Designing an antibody against a UBP-type domain

The antibody Fv studied here covers a mixed surface on a UBP-type domain-containing protein: the charged N-terminal segment, nearby loops, and strands bearing aromatic and aliphatic side chains.

Target sequence: MRECPHAAELPRPEPTPLSETCPECAADGTHPVQLRLCLLCGHVGCCDSSAGQHATKHFKDTGHPVMRTFEPGEKWRWCFVDGSIV

Starting antibody: VH: EVQLVQSGAEVKKPGESLKISCKGSGYTDTDDFIGWVRQMPGKGLEWMGDIFPQPGLTTYSEKFKVQVTISADKSISTAYLQWSSLKASDTAMYYCARLDLSSDGTDDFYLDYWGQGTLVTVSS VL: DIVMTQTPLSLSVTPGQPASISCRSSQSLENYYGNDPLHWYLQKPGQSPQLLIYKASERFSGVPDRFSGSGSGTDFTLKISRVEAEDVGVYYCSQDLRVPPTFGQGTKVEIK

Computed backbone of the complex, before any changes:
């Protein structure tokens, strides 16, 4: 893991997920391919392989810089500002 | 046993495109990060970027970000380094290497296994 | 960017004698967990680089115990207790604390 200031400032414990799946996908009638969790607010959004790309859209709308995978057995986090695994 | 096998040497002219490959094998049930390192003739090592093929997240050196594209095809365990328009200054040895991701969450990256290198020569 | 400075840049060693290579970073490499993501590589003539030492002091699999790494923060050392002919090549230190990961300029080790 590489250090970045955005990951250092995340809330601990991490936010409770606001939903089990991507609510924007449900509203749009699309299906998420994989899920991501915003580590600042708990938004659950679909990945960039999905039609809606709602996790990236959430970053663009809110500026919340760090997400993690919300897939079972995966452990990585991503910083949108630094463009790096953190 | 972990192996990274790169595509063969290339002789190209300025302005041509090129895509070189790095195929991994011998991995156990862990995700693979593949990094690309340039070594110009007679020079040291220079990190270009790396890719996490599943889910396709790519980190670039600012120096190389607009000059190359790093991609992967996870179905065949292959990472790629690509130029749309080569320059003579792209003449170099290009290595791929595996970035180890600690399974216990301690998160230190290091390049544990390296490919054999792909020599790219760009001249008329 | 974190600058990695190696000294010496070239080293000529009598077989069986020790060698020592210094690597200095422009800022502390100690990470959040108290580790130093400082790594040492050897590139033998005509070969790809190979990992020797990771996290400042951990020998990678198959690396002989005559190689050792030490140091913390900004000052790191690679030692070869008894240099052998197969140890010739260029030694690089590197950091992977922050993007971009960076390498030292290399230390060429030769046998005289």
């Amino acid at each position: 893991m590489r250090e970045c200031p955005h990951a250092a400032e995340l809330p601990r414990p991490e936010p409770t997920p606001l939903s089990e799946t991507c609510p924007e996908c449900a509203a749009d009638g699309t299906h998420p391919v994989q899920l991501r969790l915003c580590l600042l607010c708990g938004h659950v959004g679909c990945c960039d392989s999905s039609a809606g790309q709602h996790a990236t859209k959430h970053f663009k709308d809110t500026g919340h810089p760090v997400m993690r995978t919300f897939e079972p057995g995966e452990k990585w986090r991503w910083c949108f500002v630094d463009g790096s695994i953190v | 046993e972990v192996q990274l096998v790169q595509s063969g040497a290339e002789v190209k002219k300025p302005g041509e495109s090129l895509k070189i490959s790095c195929k991994g094998s011998g991995y156990t049930d862990t995700d693979d990060f593949i990094g690309w390192v340039r070594q110009m003739p007679g020079k040291g090592l220079e990190w270009m970027g790396d890719i996490f093929p599943q889910p396709g997240l790519t980190t670039y050196s600012e120096k190389f970000k607009v000059q190359v594209t790093i991609s992967a095809d996870k179905s065949i365990s292959t990472a790629y380094l690509q130029w749309s328009s080569l320059k003579a200054s792209d003449t170099a040895m290009y290595y791929c290497a595996r970035l180890d991701l600690s399974s216990d969450g301690t998160d230190d990256f290091y390049l544990d296994y390296w490919g054999q290198g792909t020599l790219v020569t760009v001249s008329s | 960017d974190i600058v990695m400075t190696q000294t010496p840049l070239s080293l000529s060693v009598t077989p069986g004698q020790p060698a020592s290579i210094s690597c200095r970073s422009s800022q502390s490499l100690e990470n959040y967990y108290g580790n130093d993501p400082l790594h040492w590589y050897l590139q033998k003539p005509g070969q790809s680089p190979q990992l020797l030492i990771y996290k400042a002091s951990e020998r990678f699999s198959g690396v002989p115990d005559r190689f050792s790494g030490s140091g913390s923060g900004t000052d790191f050392t690679l030692k070869i207790s008894r240099v052998e002919a197969e140890d010739v090549g260029v030694y690089y230190c590197s950091q992977d604390l922050r993007v971009p990961p960076t390498f030292g300029q290399g230390t060429k080790v030769e046998i005289k």

All structures and effects on binding are computed predictions, not measurements. H: and L: mark the antibody's heavy and light chains, and residues without a prefix belong to the target. Numbering runs sequentially along each chain. Each mutant is made from, and compared with, the best design so far, called the incumbent.

1. What does L:L97V in CDR-L3 do? Prediction: The modelled interface is about as good as before. Valine, like leucine, lies against E3, and the backbone hydrogen bond to E3 survives. The starting design remains the incumbent.

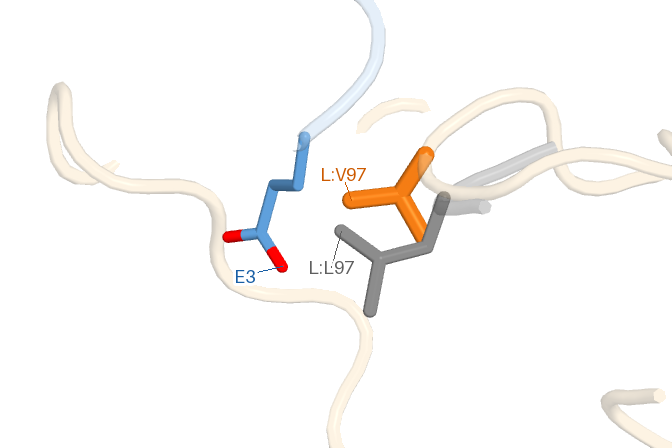
L:L97V beside E3, with the old side chain gray, the new one orange and the target blue. The close-ups each come from a single predicted structure, whose polar contacts are dashed; the description keeps to bonds found in a majority of the models.

2. How do H:F52W and H:Q54Y in CDR-H2 fare together? Prediction: The modelled interface deteriorates sharply. H:F52 rests against W76, while H:Q54 has no stable partner. The larger rings may crowd the site, but the mutant cannot be placed reliably, so the cause is uncertain.

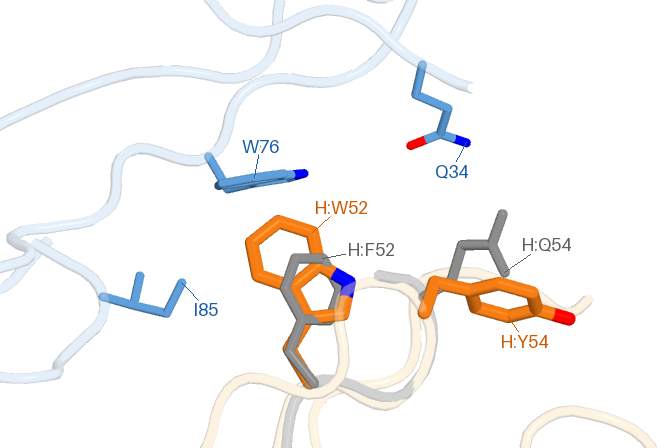
H:F52W and H:Q54Y with Q34, W76 and I85.

3. What follows from H:D31S in CDR-H1 with H:P55E in CDR-H2? Prediction: The pair is computed to be highly favorable. Where proline touches W76, glutamate forms a salt bridge with R36 and a hydrogen bond to the D48 backbone, despite that residue's like charge. H:S31 only grazes E74 and W76, while H:K74 and the H:Q54 backbone gain hydrogen bonds to S49. The salt bridge is a plausible cause, though neither substitution is tested alone. This mutant becomes the incumbent.

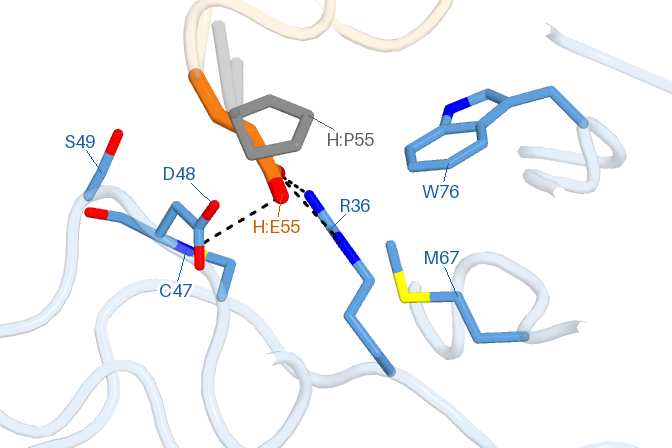
H:P55E near R36, D48, S49 and W76, with the earlier binder laid onto the mutant's pose.

4. What about H:T59N in CDR-H2, H:D108I in CDR-H3 and L:R98N in CDR-L3? Prediction: Together they are predicted to impair binding severely. In the incumbent, H:T59 and H:D108 hydrogen-bond to the backbones of G83 and M1 respectively, and L:R98 pairs with E3. The mutant has no dependable pose to show which contacts suffer.

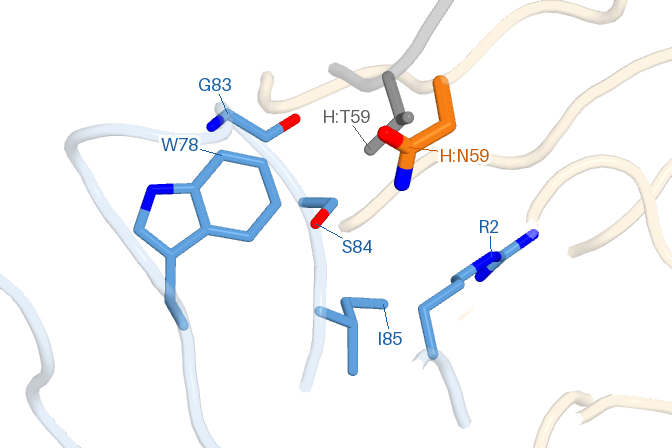
H:T59N with G83, S84 and I85.

5. How does H:F33M in CDR-H1 compare? Prediction: It is computed to be unfavorable. Phenylalanine sits against W76 and I85, whereas methionine only brushes I85, and the H:Q54 bond to S49 disappears. A flexible, unbranched chain may fit this hydrophobic patch less well.

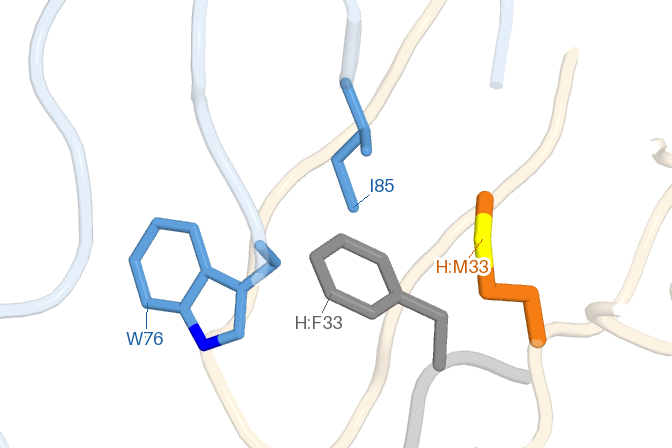
H:F33M beside W76 and I85.

6. What does the added charge of H:Q54E in CDR-H2 do? Prediction: Binding is expected to stay much the same. Both residues reach S49 through their backbone, which may explain the tolerance. H:S31 gains a hydrogen bond to E74, but the incumbent stays.

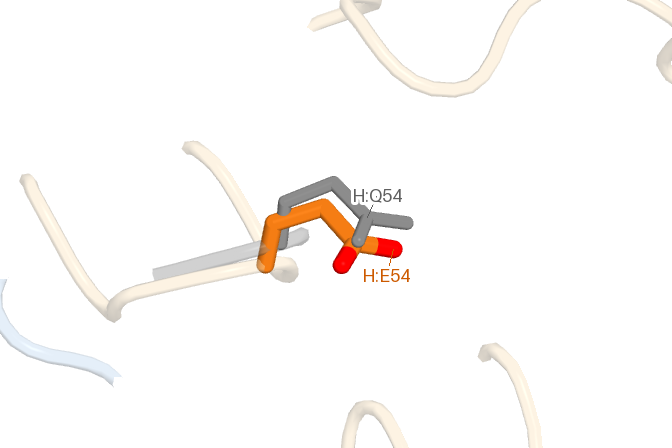
H:Q54E, with no target residue close enough to draw.

7. What happens with H:D108Q in CDR-H3 and L:L97Y in CDR-L3? Prediction: The modelled interface deteriorates. Glutamine loses the aspartate's hydrogen bond to the M1 backbone, while tyrosine keeps the leucine's contacts with E3. New contacts with E74 and V86 appear elsewhere, so the contacts offer no clear explanation.

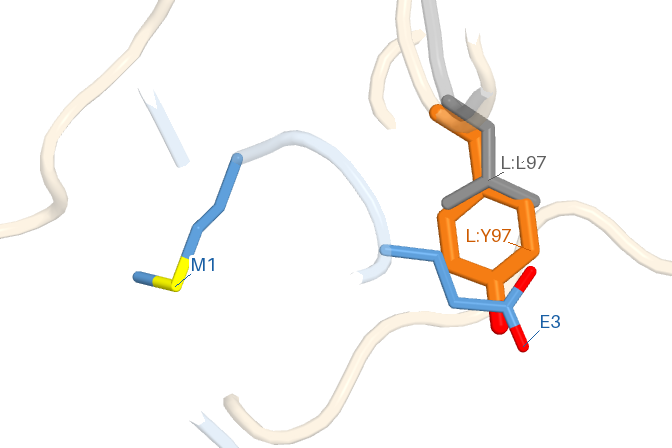
L:L97Y with M1 and E3.

8. How does L:Y32R in CDR-L1 fare? Prediction: It is computed to be roughly neutral and is not kept. Tyrosine skims M1 and R12. Arginine settles against M1 but brings positive charge near R12 and R77, so packing and repulsion may cancel.

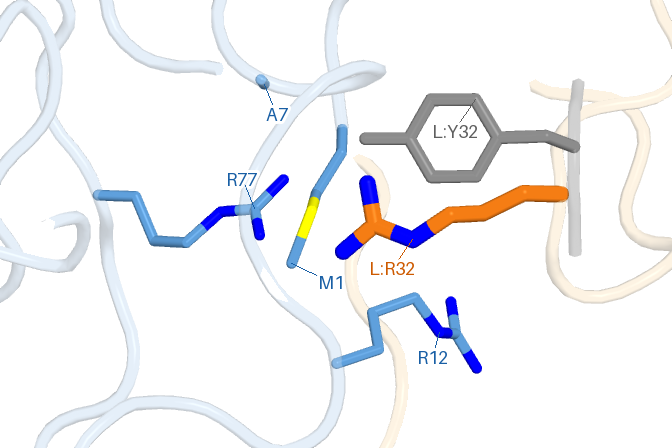
L:Y32R among M1, R12 and R77.

9. What comes of H:T59S in CDR-H2 with H:L99W and H:S103W in CDR-H3? Prediction: The combination is computed to be strongly unfavorable. Serine keeps the bond to G83 but loses threonine's packing against S84. H:L99 lies against I85 and H:S103 grazes K75, yet neither tryptophan finds a lasting contact. Lost packing may be responsible, though no substitution can be singled out.

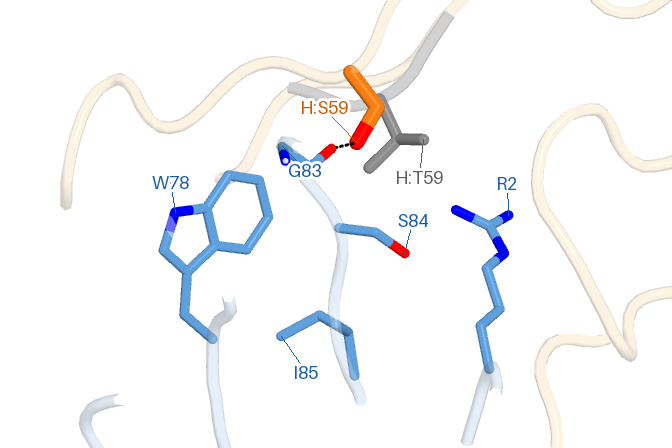
H:T59S near G83, S84 and I85.

10. What do H:D50Y and H:E55T in CDR-H2 do? Prediction: They are predicted to impair binding greatly. They remove the carboxylates that pair with R2 and R36 respectively. Losing those salt bridges is a likely cause, although the mutant's placement is too uncertain to confirm it.

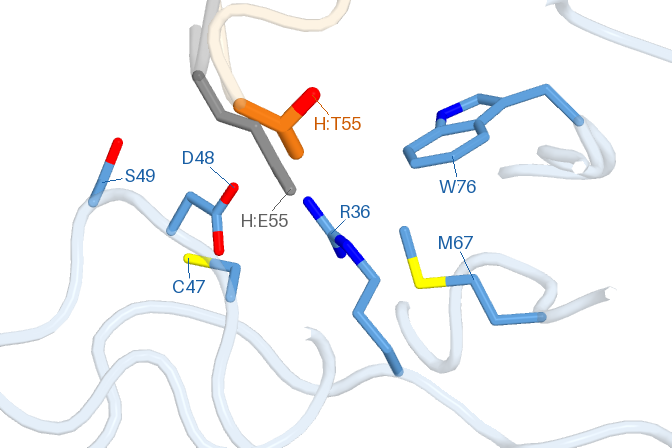
H:E55T near R36 and D48, with the mutant laid onto the earlier design's pose.

11. What is the effect of H:L101G in CDR-H3? Prediction: Computed binding hardly changes. Leucine leans on K75 and W76, and glycine gives up that packing, suggesting that it contributes little overall. The incumbent keeps its leucine.

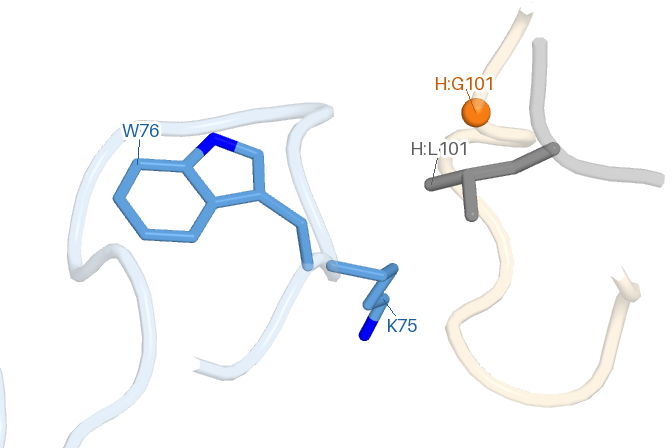
H:L101G beside K75 and W76.

12. How does H:F52V in CDR-H2 compare? Prediction: The modelled interface improves. Valine retains phenylalanine's contact with W76 and also meets I85. H:Q54 now hydrogen-bonds to Q34, H:T59 shifts its bond from the G83 backbone to that of I85, and H:K74 releases S49. The smaller, branched side chain may let the loop seat better. This mutant is the new incumbent.

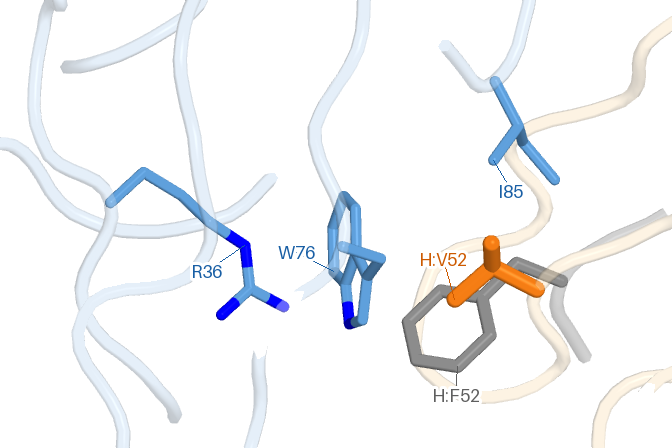
H:F52V with R36, W76 and I85.

13. What about H:Q54N in CDR-H2 with L:N31D and L:Y32S in CDR-L1? Prediction: The modelled interface deteriorates greatly. Asparagine preserves the contacts with Q34 and S49. L:N31's light touch on E3 and L:Y32's packing against R12 give way to faint contact with M1. Losing the ring, or adding an acid near E3, could be costly, but these effects are not separated.

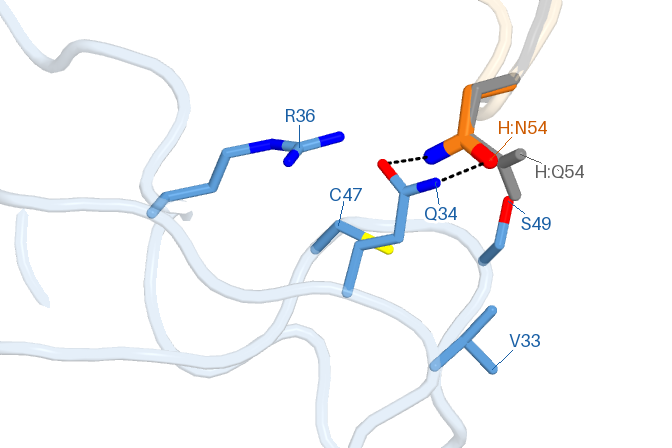
H:Q54N near Q34, R36 and S49.

14. What results from H:D50W in CDR-H2, H:T106L in CDR-H3 and L:L97D in CDR-L3? Prediction: The set is computed to be very unfavorable. In the incumbent, H:D50 pairs with R2, while H:T106 and L:L97 make backbone hydrogen bonds to M1 and E3 respectively. No reliable pose emerges, so a lost salt bridge and repulsion from E3 are only possible explanations.

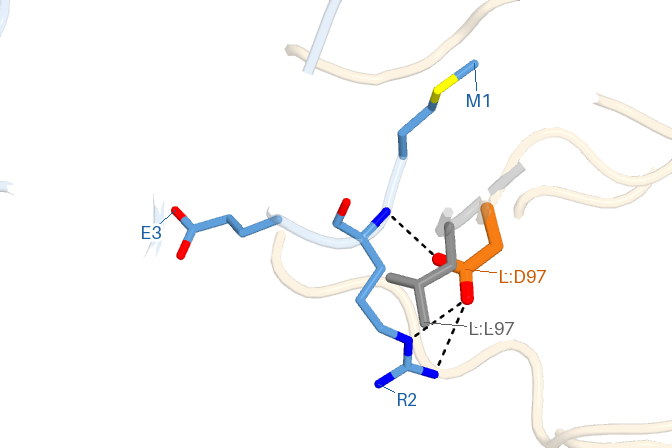
L:L97D with M1, R2 and E3.

15. How do H:F33L in CDR-H1, H:D108S in CDR-H3 and L:R98Q in CDR-L3 fare? Prediction: Together they are predicted to improve binding. Leucine contacts both W76 and I85, where the incumbent's phenylalanine reaches only W76, and H:F109 gains packing against W76. Serine gives up the bond to M1, and glutamine, like the arginine, makes only glancing contact. Better hydrophobic fit may explain the gain, but credit belongs to the set, which is carried forward.

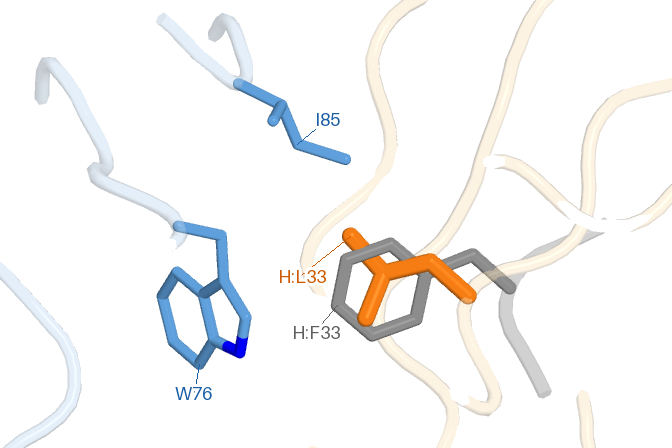
H:F33L beside W76 and I85.

16. What happens with H:T59Y in CDR-H2 and H:L101V in CDR-H3? Prediction: The modelled interface deteriorates sharply. Tyrosine still touches S84 but loses the hydrogen bond to the I85 backbone, while valine keeps leucine's contact with K75. H:Q54 also loses its bond to Q34, and H:L57 leaves W76. Since glycine was tolerated at H:101, the bulky tyrosine seems the likelier cause, though it is not tested alone.

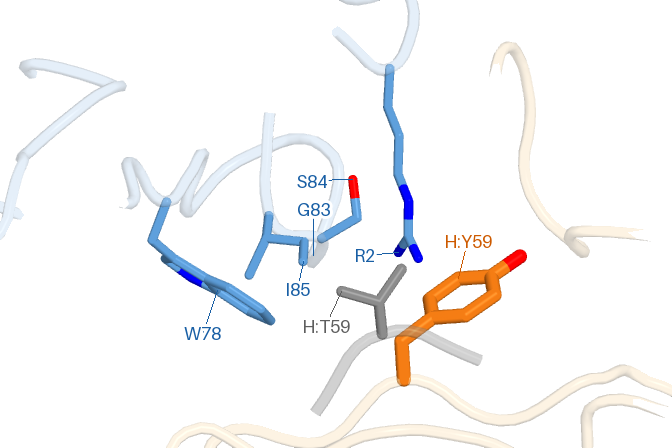
H:T59Y with W78, S84 and I85.

The best design overall is mutant 15, whose predicted interface is confident and far better than the starting one. It carries H:D31S, H:F33L, H:F52V, H:P55E, H:D108S and L:R98Q.

Final antibody: VH: EVQLVQSGAEVKKPGESLKISCKGSGYTDTSDLIGWVRQMPGKGLEWMGDIVPQEGLTTYSEKFKVQVTISADKSISTAYLQWSSLKASDTAMYYCARLDLSSDGTDSFYLDYWGQGTLVTVSS VL: DIVMTQTPLSLSVTPGQPASISCRSSQSLENYYGNDPLHWYLQKPGQSPQLLIYKASERFSGVPDRFSGSGSGTDFTLKISRVEAEDVGVYYCSQDLQVPPTFGQGTKVEIK

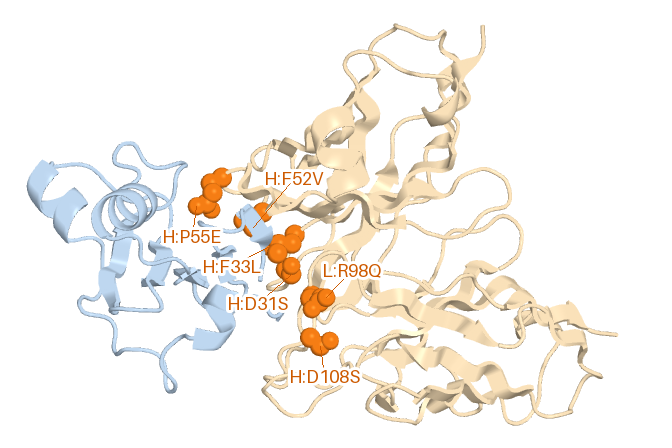
The final complex, with the target pale blue, the binder pale orange and side chains that differ from the start as orange spheres.

The predictions favor a binder that combines hydrophobic packing with acids facing the target's arginines: H:D50 and L:D96 at R2, and H:E55 at R36. On the patch formed by W76, W78 and I85, they favor branched aliphatic residues at H:33 and H:52, alongside H:L57 and H:F109. Polar H:Q54 bonds to Q34 and S49, and compact H:T59 to the I85 backbone. H:D107 and L:L97 hold M1 and E3 through backbone bonds, while L:Y32 meets R12.

The predictions argue against methionine at H:33. Less certainly, because these substitutions come in combinations, they also argue against removing the acids at H:50 and H:55, replacing H:T59, or adding larger aromatic side chains to CDR-H2.